# Designing an antibody Fv against TdcF

Target, the bacterial protein TdcF: MVFISGQLPINPATGEMPEGVSAQTEQSLKNLEAILNEAGCTFDNVVKSTCYLADMSYFGEMNAVYGKYFKGDYPARAAFAVKELPKKALVEIEMIAAK

Starting heavy and light chains, each numbered sequentially: VH: EVQLVQSGAEVKKPGASVKVSCKASGYTSTEYYIYWVRQAPGQGLEWIGEIFVKNGKANFNEKFKSRATLTVDTSTSTAYLELSSLRSEDTAVYYCARGSNLTYWGQGTLVTVSS VL: DIQMTQSPSSLSASVGDRVTITCKASQNIDDFLAWFQQKPGKAPKGLIYSASSLYSGVPSRFSGSGSGTDFTLTISSLQPEDFATYYCQQDLGSALTFGQGTKVEIK

A model of the two together, with the target as the first chain:
Amino acid sequence: MVFISGQLPINPATGEMPEGVSAQTEQSLKNLEAILNEAGCTFDNVVKSTCYLADMSYFGEMNAVYGKYFKGDYPARAAFAVKELPKKALVEIEMIAAK
Amino acid sequence: EVQLVQSGAEVKKPGASVKVSCKASGYTSTEYYIYWVRQAPGQGLEWIGEIFVKNGKANFNEKFKSRATLTVDTSTSTAYLELSSLRSEDTAVYYCARGSNLTYWGQGTLVTVSS
Amino acid sequence: DIQMTQSPSSLSASVGDRVTITCKASQNIDDFLAWFQQKPGKAPKGLIYSASSLYSGVPSRFSGSGSGTDFTLTISSLQPEDFATYYCQQDLGSALTFGQGTKVEIK
Repeated sequence: MVFISGQLPINPATGEMPEGVSAQTEQSLKNLEAILNEAGCTFDNVVKSTCYLADMSYFGEMNAVYGKYFKGDYPARAAFAVKELPKKALVEIEMIAAK
Repeated sequence: EVQLVQSGAEVKKPGASVKVSCKASGYTSTEYYIYWVRQAPGQGLEWIGEIFVKNGKANFNEKFKSRATLTVDTSTSTAYLELSSLRSEDTAVYYCARGSNLTYWGQGTLVTVSS
Repeated sequence: DIQMTQSPSSLSASVGDRVTITCKASQNIDDFLAWFQQKPGKAPKGLIYSASSLYSGVPSRFSGSGSGTDFTLTISSLQPEDFATYYCQQDLGSALTFGQGTKVEIK
């Protein structure tokens, strides 16, 4: 069982968050991918994800990017809006994977 | 490249209002914050507030909440800070900034409040 | 709001000296702490994000450490171009707050 902390969309090479919901979602998923790969996993091993949004109006853009990382078998997912995210992020994603 | 160009210096009397503009260029999205920070002469940096350009939602430092207004005109990519009921202690350079780590800064707008 | 307290408020040092600036947060901010450098007449420039990570292009003589409430910026060998005022800034919550600044003067 691999528990991955919520990934803010911070580019680890630059320290910047890209602007926009789609770009931030991509960055969070790349950060998750790096952690999954270090643990010997891929997105195929993910059994649970939680998607935090700064506003529910961002769901469509987030979901369009999110869907690219799964090949037909989606993990259990919760998605909802929060009052605020650290660093005024628009999205944050956490995951649980099983080997 | 993101650039922020601010309006020119202003001289105001106590009790007046000032409106500082910040025009953003070099981008195609409205999904970003514009931050406002001021610096009184010889003093440190003080956050005033920020506005999310897409929806116009602003957050304020409580110190300024009753006197500050943040707006944005998306058609011109221009953000505005309006500060009312000016006092001599509002004399400062007013900056706009952009980026999650305040990476991009405008050149600053000196506002002088004197009687 | 989260208050940020820097010390010292100013210092003088010689080229080559090790300089240490401290920053204390009024509550736990984990590693959501940045350091900025500001030269006279210029807007601030980011040096360090996430308490200890250097921005690209920042000389390796700059380092940051700490987490929670106590943070340190260190310049291992002060250079003439390091004459500036340094600010810490927390970015955990919606109310961004800065330390009052530390002016570094080169002898």

All structures and binding changes were predicted computationally, and none was confirmed by measurement.

## Trial 1: heavy R98L, light D91N

Heavy Arg98 formed a salt bridge with target Glu19, as light Asp91 did with target Lys87. The predicted verdict on replacing both was detrimental. Leu98 made no stable contact, while Asn91 kept only packing and a backbone hydrogen bond with Lys87. Losing one or both charge pairs was the likely cost.

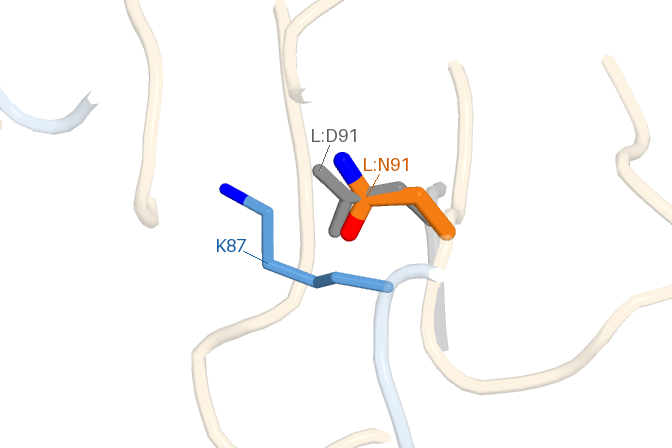
Light D91N beside target Lys87, with the old side chain gray, the new one orange and the target blue. Throughout, dashed lines are the polar contacts of just the one model drawn; the text counts only contacts that most of the models share.

## Trial 2: heavy Y33W, light Y49N

Heavy Tyr33 lay against target Lys88, and light Tyr49 hydrogen-bonded to the target backbone at Pro12 and Gly15. Judged against the starting design, the mutations improved predicted binding, and the variant became the baseline. Trp33 added a hydrogen bond to the Lys88 backbone, while Asn49 rested on Gly15 without the tyrosine's bonds. The indole may have suited Lys88 better, but neither mutation was tested alone.

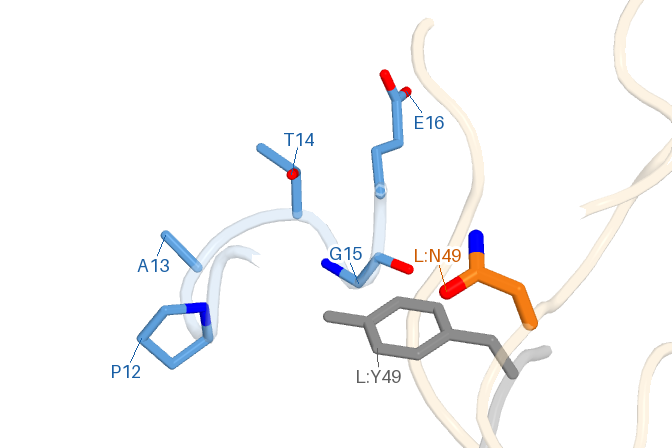
Light Y49N beside target residues Pro12 to Glu16.

## Trial 3: heavy Y27G, N59G, G99V, S100L

In the heavy chain, Tyr27 had no stable contact, Asn59 grazed target Lys88, Gly99 grazed target Glu19, and Ser100 lay against target Met17. This variant was modelled as a greatly impaired binder. Leu100 still reached Met17, but heavy Glu31 and Tyr32 lost contacts along target residues 19 to 21. Added bulk in CDR-H3 or a loosened CDR-H1 may have displaced them.

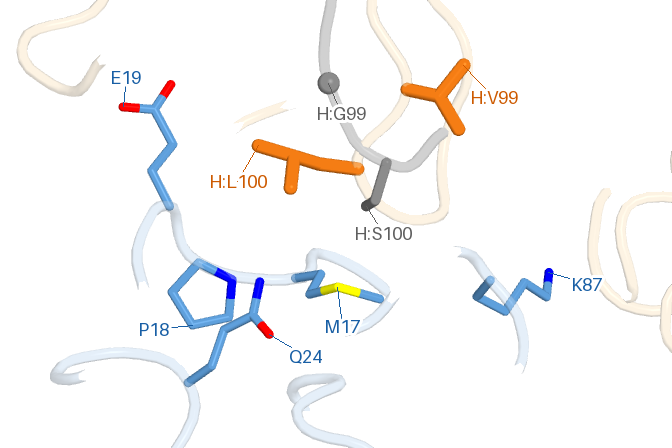
Heavy S100L and G99V near target Met17, Glu19 and Lys87.

## Trial 4: heavy S100R, light D91E

Heavy Ser100 touched target Met17, and light Asp91 paired with target Lys87. In short, binding was predicted to be far worse. No reliable bound arrangement emerged, so contacts could not explain the result.

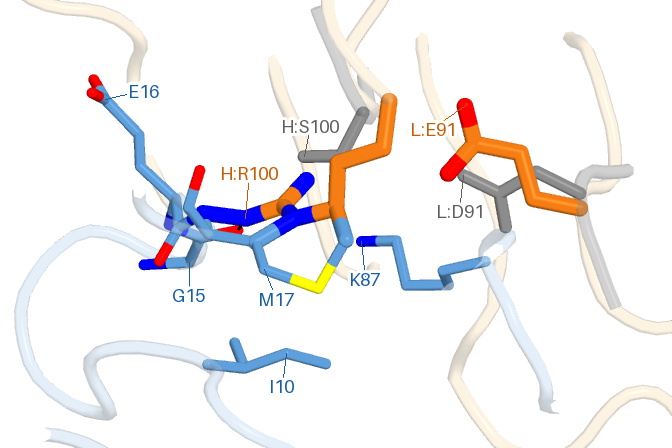
Heavy S100R and light D91E with target Glu16, Met17 and Lys87.

## Trial 5: heavy E31K, light L92I

Heavy Glu31 hydrogen-bonded to target Gly20 and Val21, despite lying near the like-charged target Glu61. Light Leu92 contacted target Pro86 and the Lys87 backbone. Relative to the baseline, the mutations sharply lowered predicted affinity. Lys31 gained a salt bridge to Glu61, but the Gly20 and Val21 contacts vanished, as did heavy Lys54's own bridge to Glu61. Ile92 made only glancing contact. The charge reversal apparently just moved an existing salt bridge while sacrificing backbone bonds.

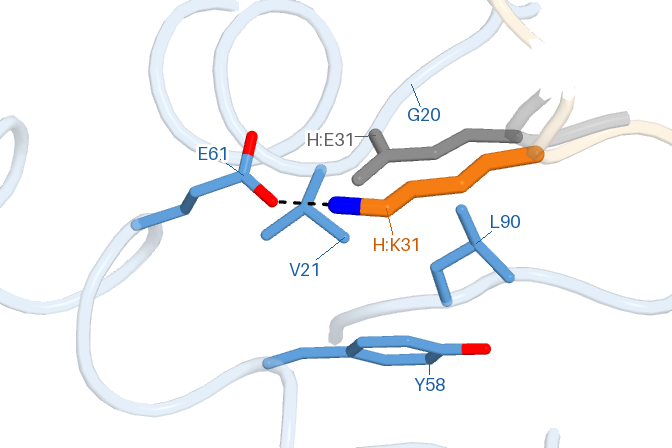
Heavy E31K near target Gly20, Val21 and Glu61.

## Trial 6: light Y55E, G93F

Light Tyr55 had no lasting contact, and light Gly93 bonded to target Lys88 through its backbone. The computed verdict was beneficial, and both mutations joined the baseline. Glu55 sat near the like-charged target Glu16, and Phe93 only brushed target Glu84 and Lys88. These contacts did not explain the gain, although a new backbone hydrogen bond from heavy Ser100 to target Lys87 suggested an indirect effect.

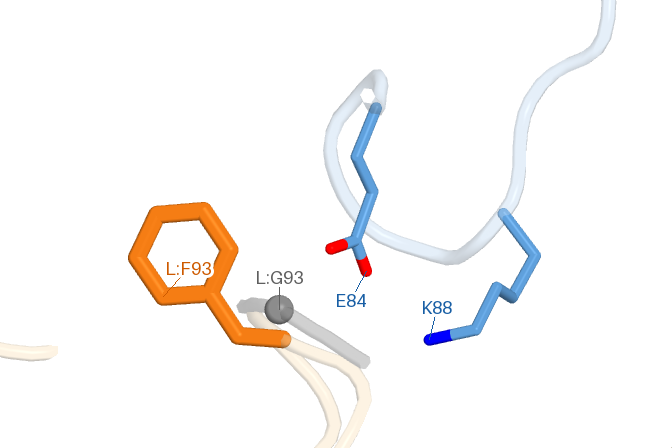
Light G93F near target Glu84 and Lys88.

## Trial 7: heavy N101Y, light D91E

Heavy Asn101 hydrogen-bonded to the target's Gly15 backbone and to Lys87, the salt-bridge partner of light Asp91. Against the baseline, the pair greatly diminished predicted binding. Tyr101 kept the Gly15 bond and Glu91 kept the bridge, but heavy residues 100 and 101 lost their hydrogen bonds to Lys87. Larger side chains probably fitted poorly around this lysine.

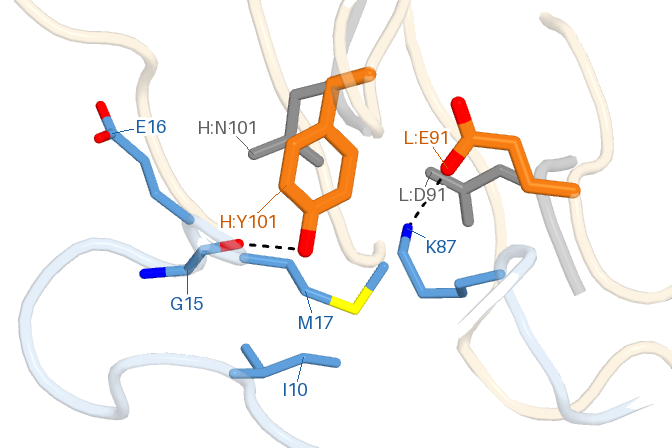
Heavy N101Y and light D91E around target Gly15, Glu16 and Lys87.

## Trial 8: light N49Y, F93L

In the baseline, light Asn49 hydrogen-bonded to the target's Thr14 backbone, and light Phe93 skimmed target Glu84 and Lys88. The variant came out as an impaired binder in the prediction. Tyr49 lay over target Thr14 and Gly15 without that bond, and Leu93 grazed only Glu84. The lost bond offered one explanation, though losing the ring at 93 may also have mattered.

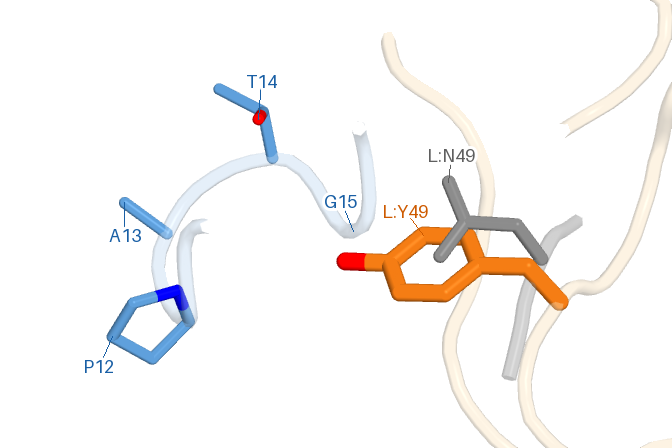
Light N49Y beside target residues Pro12 to Gly15.

## Trial 9: heavy Y27W, E31S, W33Y, light D91T

Heavy Tyr27 grazed target Glu19, heavy Glu31 held target Gly20 and Val21, heavy Trp33 covered target Lys88, and light Asp91 paired with target Lys87. The prediction, briefly, was worse binding. Trp27 and Tyr33 made similar contacts to their predecessors, but Ser31 and Thr91 each made only a backbone bond. The shorter residue at 31 and the missing charge at 91 were the likeliest causes.

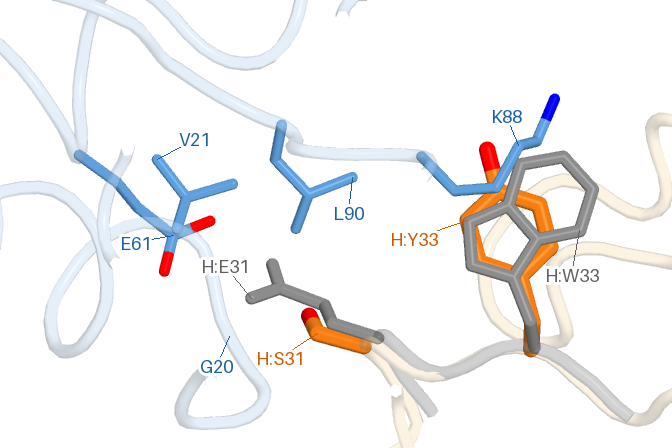
Heavy E31S and W33Y near target Gly20, Val21 and Lys88.

## Trial 10: heavy W33Y, light N49Y, S53N, F93L

Heavy Trp33 rested on target Lys88. In the light chain, Asn49 bonded to target Thr14, Ser53 had no stable partner, and Phe93 brushed target Glu84 and Lys88. Together the mutations lowered expected affinity. Tyr33 kept the packing, Asn53 stayed unengaged and Leu93 remained peripheral, while Tyr49 again lacked the Thr14 bond. The two mutations shared with trial 8 may have sufficed for the decline.

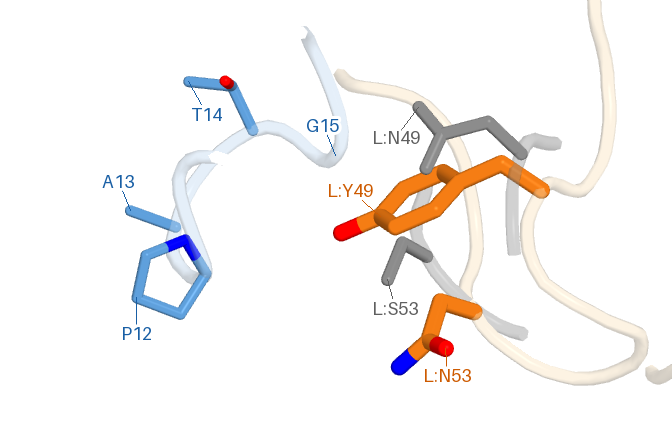
Light N49Y and S53N near target residues Pro12 to Gly15.

## Trial 11: heavy N101V, light L92P

Heavy Asn101 linked target Gly15 and Lys87, and light Leu92 leaned on target Pro86. The modelled effect was detrimental. Val101 touched target Glu16 but lost both hydrogen bonds, as expected of a nonpolar side chain. Pro92 kept a backbone bond to Lys87 but gave up Pro86. New contacts from light Phe93 apparently did not compensate.

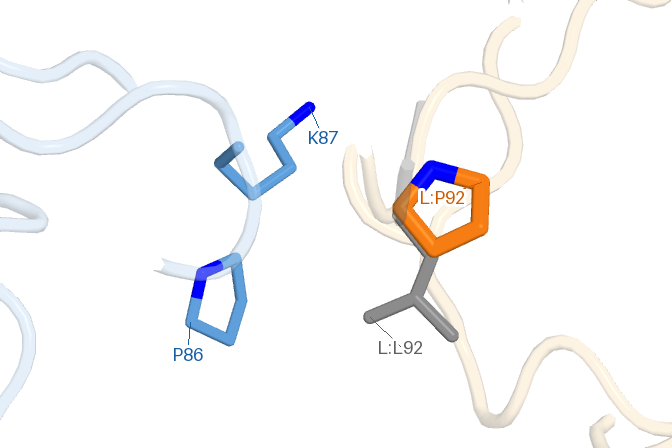
Light L92P beside target Pro86 and Lys87.

## Trial 12: heavy N59Y, N101G

Heavy Asn59 scarcely reached target Lys88, while heavy Asn101 bonded to target Gly15 and Lys87. Compared with the baseline, predicted binding was much diminished. Tyr59 gained a bond to the target's Lys83 backbone and packed against Glu84 and Lys88, but Gly101 hardly touched Lys87. Losing the asparagine's bonds, perhaps with added loop flexibility, seemed to outweigh those gains.

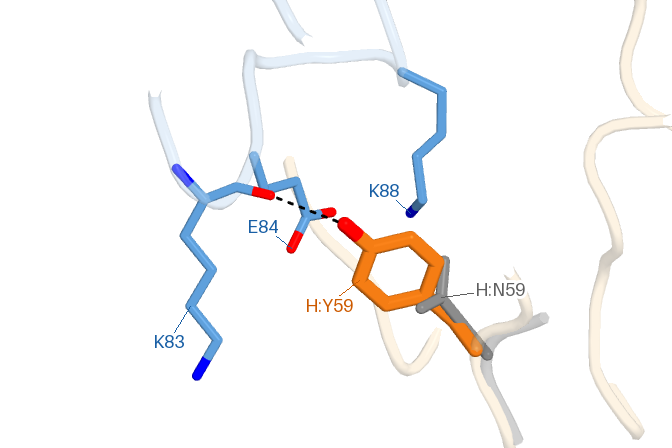
Heavy N59Y near target Lys83, Glu84 and Lys88.

## Trial 13: heavy R98N, light E55Y

Heavy Arg98 paired with target Glu19, and light Glu55 lay near target Glu16. The computed verdict was a severely impaired binder. Tyr55 removed the like-charge pairing, but Asn98 lost the salt bridge, and heavy Glu31 and Tyr32 also lost contacts. As in trial 1, Glu19 appeared to need a positive partner, although undoing a trial 6 mutation could have contributed.

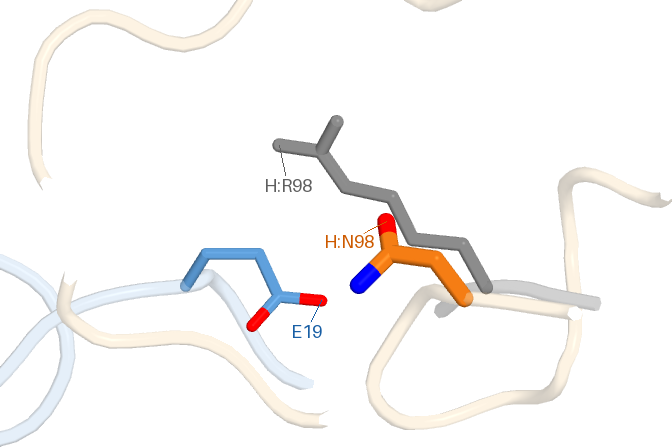
Heavy R98N beside target Glu19.

## Trial 14: heavy G99Q, light L92I

Heavy Gly99 grazed target Glu19, and light Leu92 packed against target Pro86. Much worse binding was predicted. Gln99 pressed against Glu19, but neighboring heavy Ser100 lost its hold on target Met17 and Lys87, and Ile92 lost the Pro86 packing. Consistent with trials 3 and 5, a side chain at 99 may have distorted the loop, and beta branching may have fitted poorly at 92.

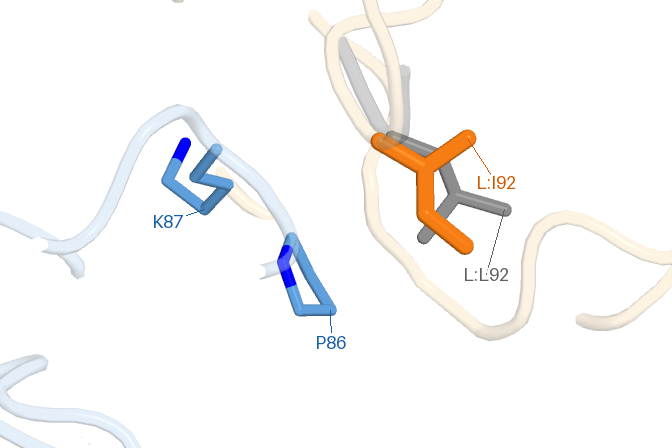
Light L92I beside target Pro86 and Lys87.

## Trial 15: light D30E, F32Y, S53L, A95P

Light Phe32 packed against target Leu8, Pro86 and Lys87, while light Asp30, Ser53 and Ala95 had no stable contacts. The four mutations raised predicted affinity and entered the baseline. Tyr32 preserved the aromatic packing, Leu53 skimmed target residues 12 to 15, and Glu30 and Pro95 stayed unengaged. Contacts gave no clear explanation, though leucine may have buried a little surface or proline stiffened CDR-L3.

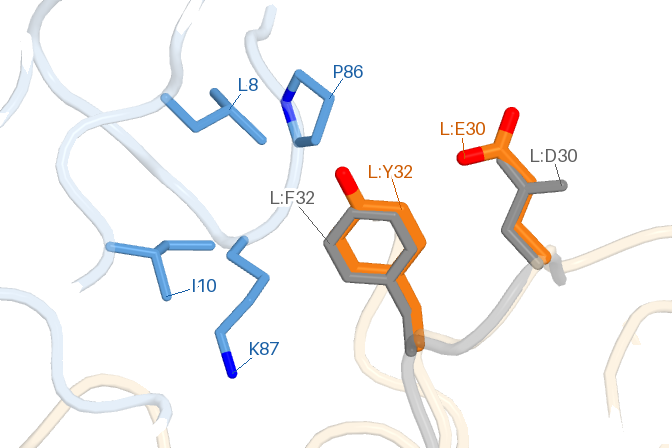
Light F32Y and D30E with target Leu8, Ile10, Pro86 and Lys87.

## Trial 16: heavy E31V, Y35L

Heavy Glu31 bonded to target Gly20 and Val21, and heavy Tyr35 lightly touched target Lys88. The predicted verdict was strongly detrimental. Val31 kept only packing against Gly20, and Leu35 lost contact. Once more, the bonds at 31 seemed worth more than relief from charge repulsion, though Tyr35 may also have supported the binding loops.

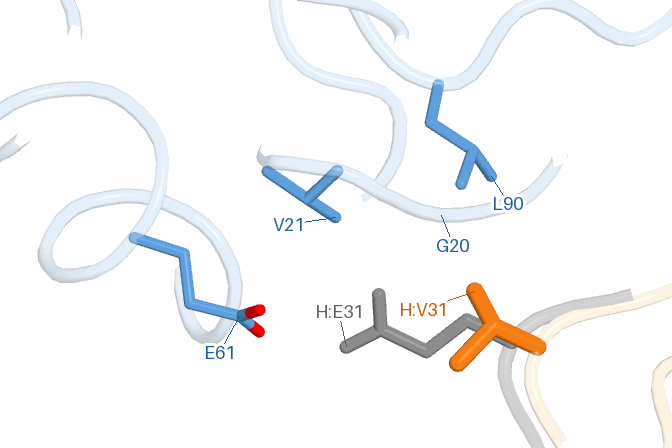
Heavy E31V near target Gly20, Val21 and Glu61.

## Trial 17: heavy E50A, light L53F

Heavy Glu50 formed a salt bridge with target Lys88, and light Leu53 skimmed target residues 12 to 15. Judged against the baseline, the mutations diminished predicted binding. Phe53 packed more fully against target Ala13 to Gly15, but Ala50 could not pair with the lysine's charge. The lost bridge probably outweighed the added packing.

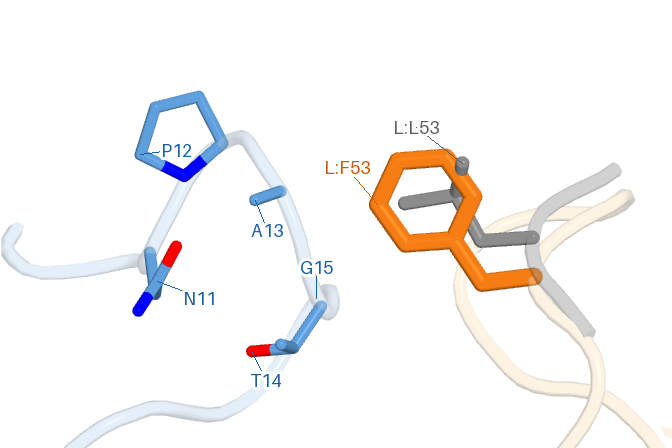
Light L53F beside target residues Asn11 to Gly15.

## The final design

The best design came from trial 15: VH: EVQLVQSGAEVKKPGASVKVSCKASGYTSTEYWIYWVRQAPGQGLEWIGEIFVKNGKANFNEKFKSRATLTVDTSTSTAYLELSSLRSEDTAVYYCARGSNLTYWGQGTLVTVSS VL: DIQMTQSPSSLSASVGDRVTITCKASQNIEDYLAWFQQKPGKAPKGLINSASLLESGVPSRFSGSGSGTDFTLTISSLQPEDFATYYCQQDLFSPLTFGQGTKVEIK

It carried heavy Y33W and light D30E, F32Y, Y49N, S53L, Y55E, G93F and A95P. Its interface was confidently modelled, and it was predicted to bind far better than the starting design.

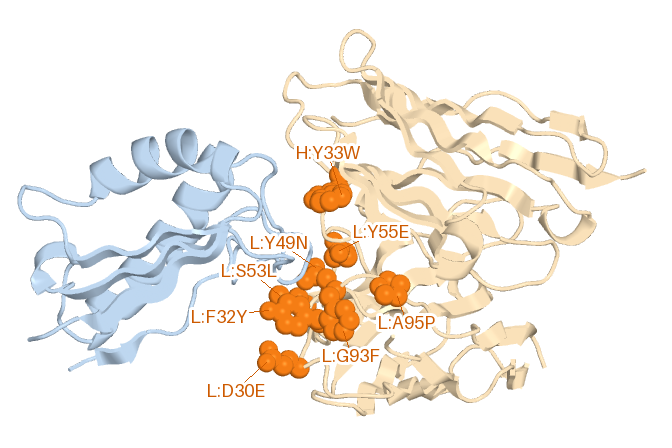
The final complex, with the target pale blue, the binder pale orange and the mutated side chains as orange spheres.

## What the predictions favored

Because mutations always came in groups, preferences at single positions remained inferences. The predictions favored opposite charges for the target's charged residues: heavy Arg98 for Glu19, light Asp91 for Lys87, heavy Glu50 for Lys88 and, though never mutated, heavy Lys54 for Glu61.

They also favored polar side chains that reached the target's backbone: heavy Glu31 at Val21, heavy Asn101 at Gly15 and light Asn49 at Thr14. Packing came from heavy Trp33 on target Lys88, and from light Leu92 and an aromatic ring at light 32 on target Pro86.

Designs fared worse when they removed a salt bridge, enlarged heavy Gly99 or Ser100, lengthened light Asp91, or replaced heavy Glu31, heavy Asn101 or light Leu92. The predictions favored preserving this close-fitting, largely polar core and varying its surroundings, rather than trading its bonds for extra packing.